# Nanobody edits against a HicB family antitoxin

The target is a type II toxin-antitoxin system HicB family antitoxin from Actinomycetota.

Target sequence: MNNYTAVCRRSGDWWAVTVPEVKGIHSQVRRLAEAETMAREAIALFLDVASDSFAVTVRPEVPDAEDVLDALRAR

Starting nanobody, numbered sequentially along the chain: EVQLVESGGGLVQPGGSLTLSCAASGFTFSDYNMAWYRQAPGKKRELVAFIQSNGTTNYMDSVKGRFTISRDNAKNSVYLQMNSLRAEDTAVYYCAARNYSDTRPSWGQGTLVTVSS

In silico complex, binder last:
């Protein structure tokens, strides 16, 4: 069973979702909890495969701690 | 039960534009991901673009910047705006519908786009 990675990066009010194993896919979600479903659907469309024939691992990537602390200090 | 009807194909000169439409019925349109595929003579069908139920769009590299996919859930329709058309865009264009629970997409009959001087 193939495993794909949904890499999620915060971008404003959205999480930008990319799939490194499948060139050209991107999606976006308002809530991180939506990322697996949206990535799974995009992969199934792009590869033309059944949406239950592969695994998706969600990997949230956050800014480093210094960037997060700076954002909190700015209010 | 599921019906997809493409329209808007035709003959156009290089550099021209066309808008393809796909009218959908027989399913809850807002729950479905919609896609455009194309098949040139003697070639395999290839994905062109898709739009997910949440409105997110994806494009193949060969059409990025030239084609725009959109949907109108109130009209149960998906569109493909094709600009800066080239001879290599000549193909039959198919509308497809797929949700996460379906193992196979539903297909329309196709609409022919010919780009020729």
């Amino acid at each position: 069973m193939n495993n794909y990675t949904a890499v999620c990066r915060r971008s404003g009010d959205w999480w930008a979702v990319t799939v490194p194993e499948v060139k050209g896919i991107h999606s976006q979600v308002r809530r991180l909890a939506e990322a697996e479903t949206m990535a799974r659907e995009a992969i199934a469309l792009f590869l033309d495969v059944a949406s239950d024939s592969f695994a998706v691992t969600v990997r949230p990537e956050v800014p480093d701690a210094e960037d997060v602390l700076d954002a909190l200090r700015a209010r | 039960e599921v019906q997809l009807v493409e329209s808007g194909g035709g003959l156009v000169q290089p550099g021209g534009s066309l808008t393809l439409s796909c009218a959908a019925s027989g399913f809850t349109f807002s729950d479905y991901n919609m896609a455009w595929y194309r098949q040139a003579p003697g070639k395999k069908r290839e994905l062109v673009a898709f739009i997910q139920s949440n409105g997110t769009t994806n494009y193949m590299d060969s059409v990025k910047g030239r084609f725009t996919i959109s949907r109108d859930n109130a009209k149960n329709s998906v569109y493909l705006q094709m600009n800066s058309l080239r001879a290599e865009d000549t193909a039959v264009y198919y509308c497809a519908a797929r949700n996460y629970s379906d193992t196979r997409p539903s297909w329309g009959q196709g609409t022919l786009v010919t780009v020729s001087s």

All structures and binding changes here are computed predictions, not measurements.

## Gln52Val/Ser53Gln/Asn58Thr/Arg98Lys

Binder Gln52 hydrogen-bonds to target Ser27 and the Met38 backbone, Ser53 grazes target Met38, and Asn58 bonds to the target's His26 backbone. Binder Arg98 contacts target Ala44, Leu45 and Val49 and forms a salt bridge with Asp48. The variant is predicted to bind less strongly than the starting design. It cannot be placed reliably, so contacts do not explain the loss.

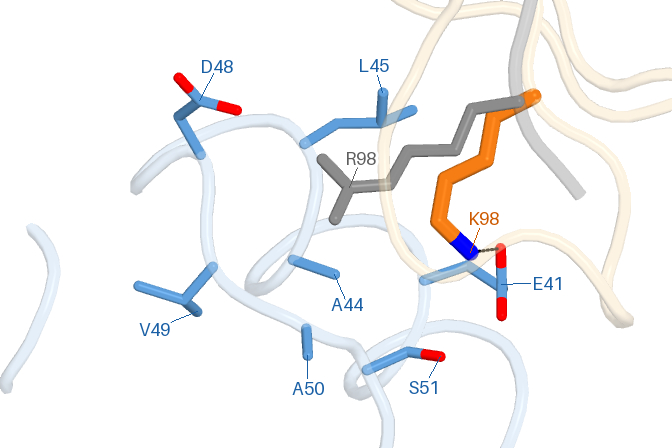
Arg98Lys with target Ala44, Leu45, Asp48 and Val49, showing the old side chain in gray, the new in orange and the target in blue. Only one of the repeated predictions is pictured each time, with dashes for its possible hydrogen bonds; the text goes by what most predictions agree on, which may be fewer bonds.

## Asn33Asp/Tyr100Leu/Ser101Pro/Thr103Tyr

Binder Asn33 and Tyr100 both rest against target Glu41, while Ser101 and Thr103 skim target Ser51 and Ala50. Modelled binding is impaired, and the pose is uncertain. Asp33 may repel target Glu41, though no edit is isolated.

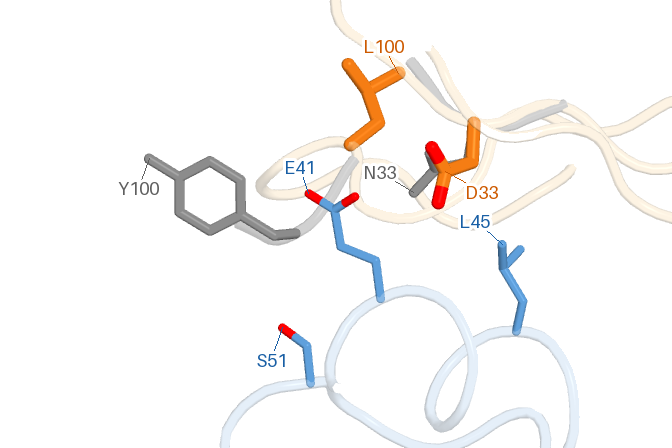
Asn33Asp and Tyr100Leu laid onto the earlier pose, with target Glu41, Leu45 and Ser51.

## Gln52Ile/Thr56Asn/Asn58Gly/Arg98Lys

In CDR2, Gln52 and Thr56 contact target Ser27, and Asn58 contacts target His26. In CDR3, Arg98 pairs with target Asp48. In the model, these edits appear to enhance binding greatly, giving the best design so far.

The binder shifts. Ile52 lies against target Met38 and Glu41, while Asn56 meets target Val29 and Met38 and hydrogen-bonds to Glu34. Binder Tyr59 gains a backbone bond with target His26, and Phe50 reaches target Ile25 and Met38. Lys98 keeps the arginine's contacts except the salt bridge. A better CDR2 fit probably outweighs the lost polar contacts, but the credit belongs to the set.

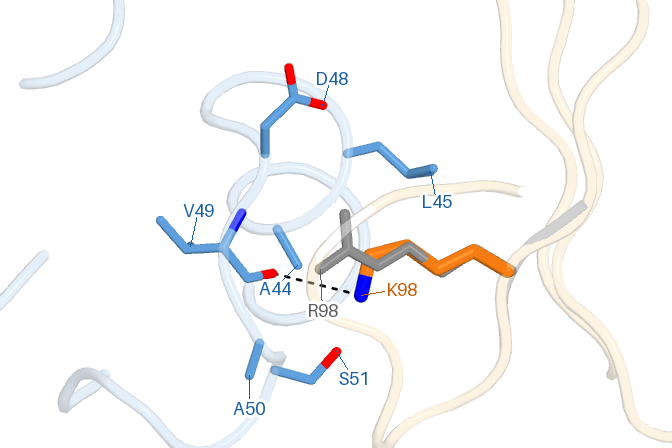
Arg98Lys with target Ala44, Leu45, Asp48 and Val49.

## Asp102Glu

Asp102 in CDR3 only brushes target Val49 and Ala50. Predicted affinity is maintained, and the edit is not kept. Glu102 is just as peripheral, so a longer acid seems to add nothing.

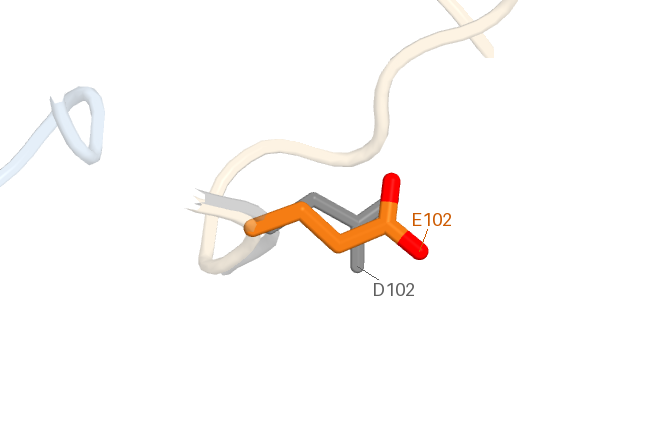
Asp102Glu, with no target residue close enough to draw.

## Asp31Thr/Ile52Leu/Asn54Ser/Thr103Pro

Binder Asp31 and Asn54 make no lasting contact. Ile52 sits on target Met38 and Glu41, and Thr103 shares a backbone hydrogen bond with target Val49. With these edits, the computed verdict is severe impairment. No dependable pose emerges. Leucine's different branching may fit poorly, but the other edits could contribute.

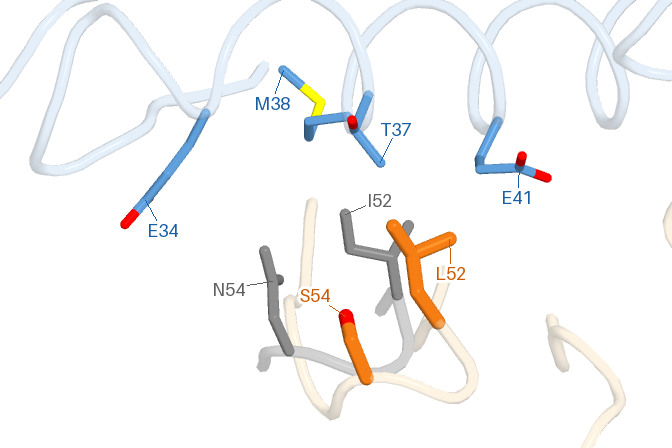
Ile52Leu and Asn54Ser with target Glu34, Thr37, Met38 and Glu41.

## Asn56Gln

Binder Asn56 touches target Val29 and Met38 and bonds to Glu34. With glutamine installed, the model predicts a far inferior binder. The target Glu34 bond and Met38 contact survive, but Val29 packing goes. The extra methylene probably spoils a close fit.

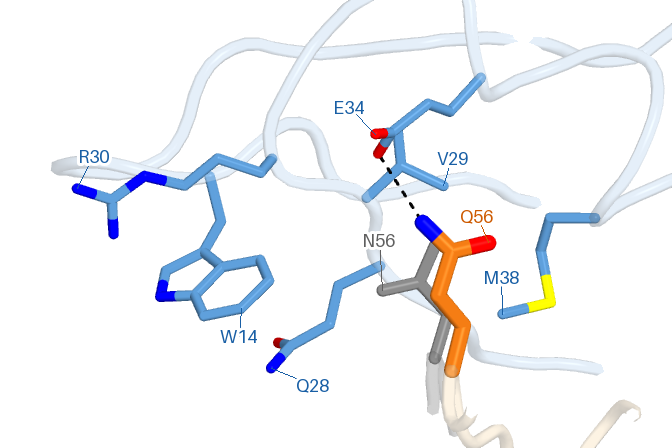
Asn56Gln with target Val29, Glu34 and Met38.

## Gly58Ser

Gly58 in CDR2 lightly touches target His26, Ser27 and Met38. The variant is expected to bind far less strongly than the best design so far. Its placement is unresolved. There may be no room for a side chain where the two backbones approach.

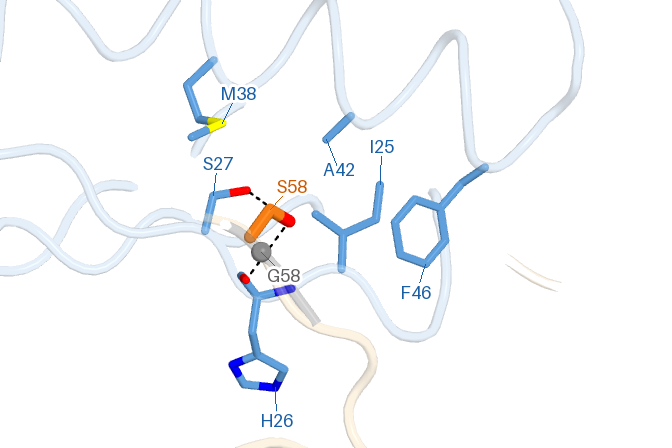
Gly58Ser with target Ile25, His26, Ser27 and Met38.

## Asn33Ser/Asn54Val/Asn56Phe/Gly58Lys

Binder Asn33 and Asn56 hydrogen-bond to target Glu41 and Glu34, respectively. Asn54 has no steady partner, and Gly58 lies by target His26. Predicted binding is heavily impaired, with no reliable pose. Phe56 cannot supply the amide's hydrogen bond and Lys58 may crowd the interface, though their effects cannot be separated.

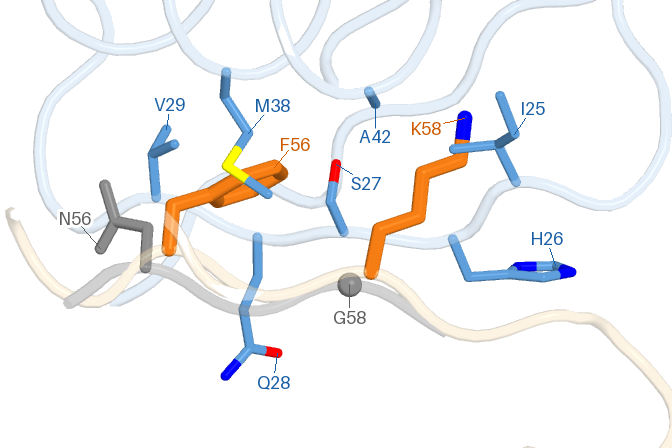
Asn56Phe and Gly58Lys laid onto the earlier pose, with target His26, Ser27, Val29 and Met38.

## Asp102Tyr

Binder Asp102 sits at the edge of target Val49 and Ala50. Tyrosine appears to weaken modelled binding. It finds no stable contact, while binder Lys98 loses target Ala44 and Val49, and Tyr100 loses its backbone pairing with target Ser51. The ring may unsettle the surrounding CDR3 loop.

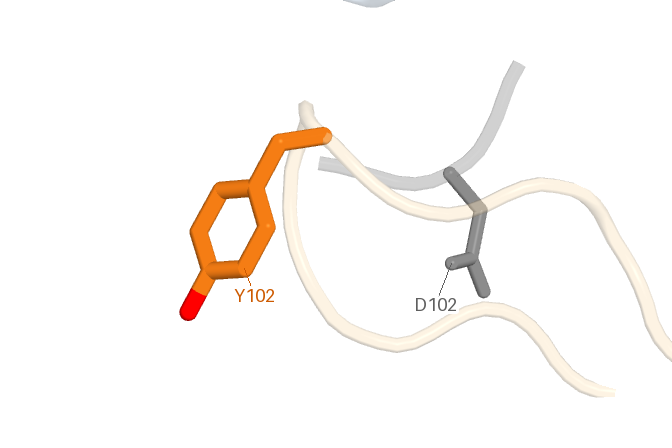
Asp102Tyr, with no target residue near enough to show.

## Asn56Pro

Binder Asn56 spans target Val29, Glu34 and Met38. Computed affinity worsens sharply. Of these partners, Pro56 keeps only Met38. New hydrogen bonds form elsewhere, but binder Ile52 and Lys98 lose contacts. Proline cannot donate a hydrogen bond to target Glu34, and its rigidity may distort CDR2.

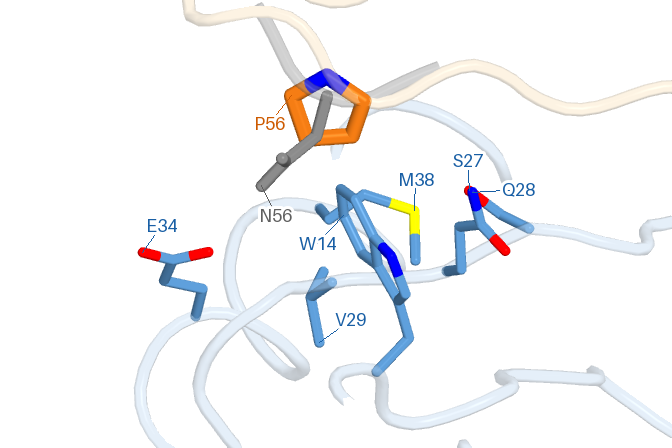
Asn56Pro with target Ser27, Val29, Glu34 and Met38.

## Ile52His

Binder Ile52 presses against target Met38 and Glu41. If histidine is introduced, the prediction is a large loss of binding. No trustworthy pose results. A flat, polar ring plausibly suits the methionine surface less well than isoleucine does.

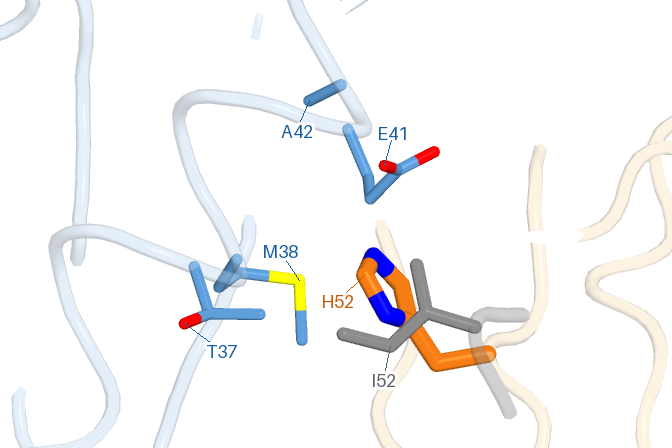
Ile52His with target Thr37, Met38, Glu41 and Ala42.

## Thr103Tyr

The backbone of binder Thr103 pairs with that of target Val49. With tyrosine in place, the design is modelled as an inferior binder. Tyr103 merely skims target Asp48, Val49 and Ala50. Losing the backbone bond probably costs more than binder Lys98 gains from a new bond to target Ser51.

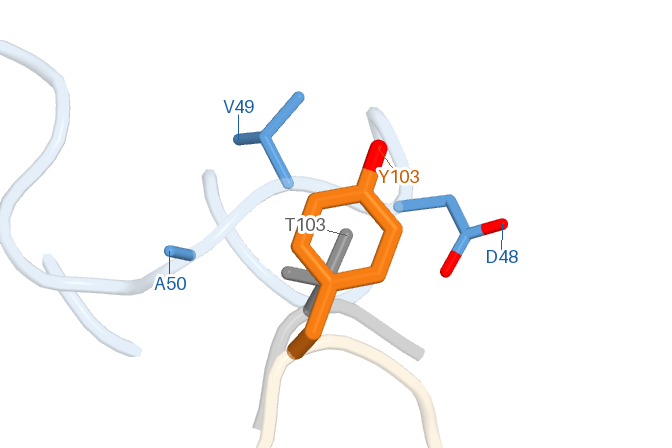
Thr103Tyr with target Asp48, Val49 and Ala50.

## Asn33Thr

Asn33 in CDR1 touches and hydrogen-bonds to target Glu41. The variant is predicted to bind more strongly than the best design so far and takes its place. Thr33 keeps the bond and adds packing against target Leu45, although binder Leu47 and Met60 lose contacts. A hydroxyl beside a methyl group seems well matched to an acid beside a leucine.

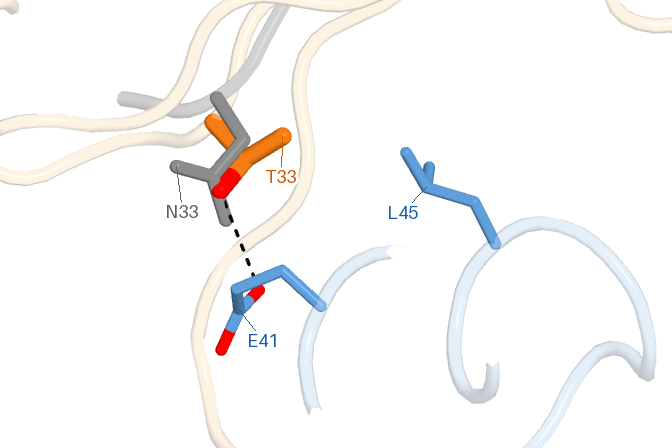
Asn33Thr with target Glu41 and Leu45.

## Thr33His/Tyr100Lys/Pro105Trp

Binder Thr33 engages target Glu41 and Leu45, Tyr100 covers target Arg40, Ser51 and Asp52, and Pro105 grazes target Leu45 and Asp48. Modelled binding is greatly impaired. Trp105 reaches target Leu45, but His33 lacks the hydrogen bond, Lys100 makes no steady contact, and Lys98 loses target Ala44, Leu45 and Val49. Together, the edits seem to loosen CDR3's hold.

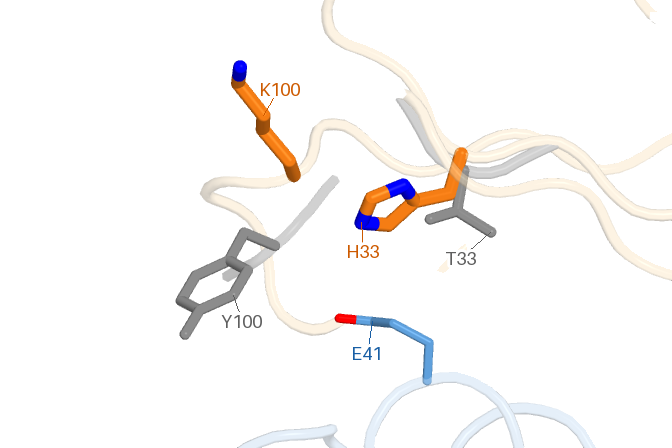
Tyr100Lys and Thr33His with target Glu41, the old binder laid onto the new pose.

## Asn54Gly/Asn99Gly/Thr103Pro

Binder Asn54 and Asn99 lack stable target contacts, while Thr103 bonds to the target's Val49 backbone. Predicted affinity improves, and all three edits are carried forward.

Pro103 keeps that bond and also packs against the valine. Binder Tyr100 and Ser101 gain hydrogen bonds to target Ser51 and Asp52. Proline may steady CDR3 while the glycines, still without contacts, ease the loop turns. Thr103Pro also appears in an earlier losing set, so it cannot be credited alone.

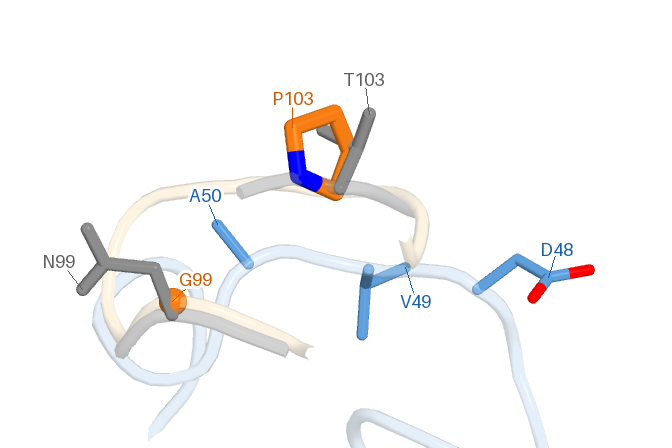
Thr103Pro and Asn99Gly with target Asp48, Val49 and Ala50.

## Ala35Ser/Asn56Met/Tyr100Trp

Binder Ala35 rests on target Leu45, Asn56 bonds to target Glu34, and Tyr100 lies across target Arg40, Ser51 and Asp52. The computed verdict is much weaker binding. Trp100 retains that packing and adds target Glu41, but Met56 loses the hydrogen bond and Ser35 scarcely reaches target Leu45. The result fits the earlier sensitivity of position 56 without isolating it.

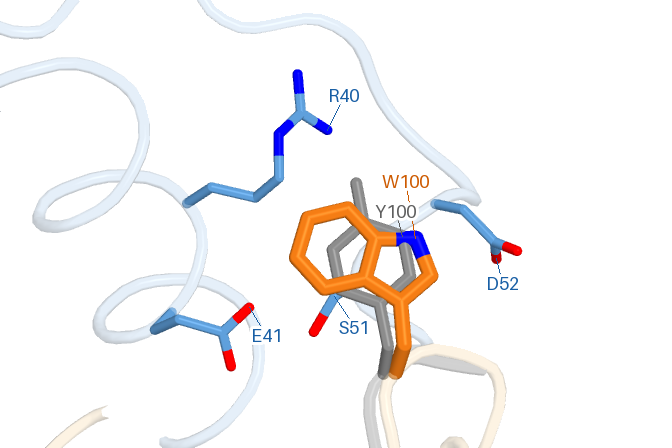
Tyr100Trp with target Arg40, Glu41, Ser51 and Asp52.

## Thr33Asp/Tyr100Asp/Pro105Ile

Binder Thr33 bonds to target Glu41, Tyr100 contacts target Arg40, Ser51 and Asp52, and Pro105 brushes target Asp48. With these edits installed, the binder is expected to be far inferior. Its pose is uncertain, but the new acids may repel target Glu41 and Asp52, and the tyrosine ring is gone.

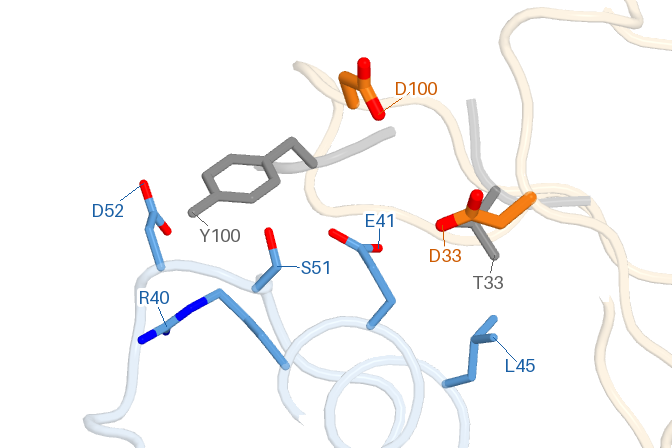
Tyr100Asp and Thr33Asp with target Arg40, Glu41, Leu45 and Asp52.

## Ser101Trp

Ser101 in CDR3 hydrogen-bonds to target Asp52. The variant is predicted to bind about as strongly as the best design so far and is not kept. Trp101 leans on the same aspartate, apparently trading a hydrogen bond for comparable packing.

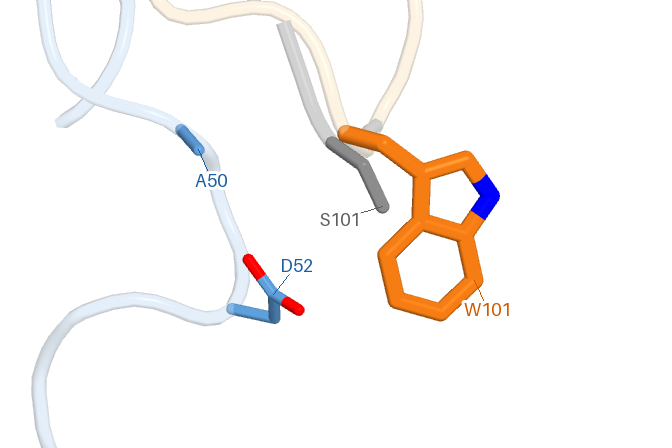
Ser101Trp with target Ala50 and Asp52.

## Asn33Thr/Gln52Ile/Asn54Gly/Thr56Asn/Asn58Gly/Arg98Lys/Asn99Gly/Thr103Pro

These retained edits make the best design overall. It has a confidently modelled interface and is predicted to bind far better than the start.

Final sequence: EVQLVESGGGLVQPGGSLTLSCAASGFTFSDYTMAWYRQAPGKKRELVAFIISGGNTGYMDSVKGRFTISRDNAKNSVYLQMNSLRAEDTAVYYCAAKGYSDPRPSWGQGTLVTVSS

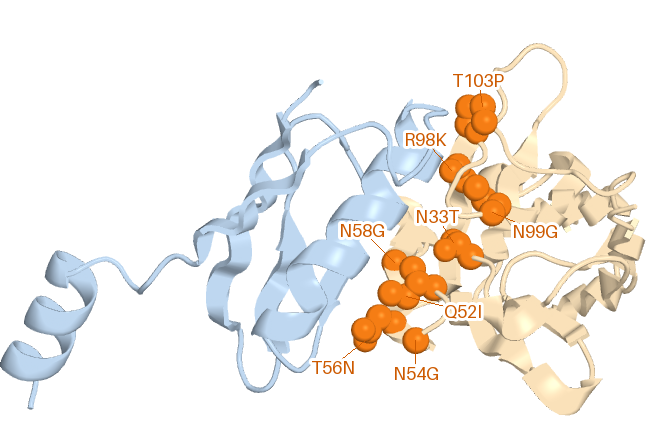
The final complex, with the target pale blue, the binder pale orange and side chains that differ from the start as orange spheres.

## What this target wants from a binder

In CDR2, the predictions favor a precise fit around target Met38: isoleucine at 52 for packing, asparagine's short amide at 56 for target Glu34 and Val29, and glycine at 58, beside the backbone bond from binder Tyr59 to target His26. Every single substitution tried at these positions sharply lowers predicted binding.

Along the target helix, they favor threonine at binder position 33, serving both target Glu41 and Leu45. Binder Ala35, Tyr37, Phe50 and Lys98 also contact that leucine. In CDR3, the favored arrangement has Tyr100 across target Arg40, Ser51 and Asp52, with Lys98 and Pro103 bonded to the target's Val49 backbone.

Binder position 101 tolerates tryptophan and 102 tolerates glutamate. The predictions disfavor tyrosine at 102 or 103 and, on the weaker evidence of combined edits, an acid at 33 or a nonaromatic residue at 100.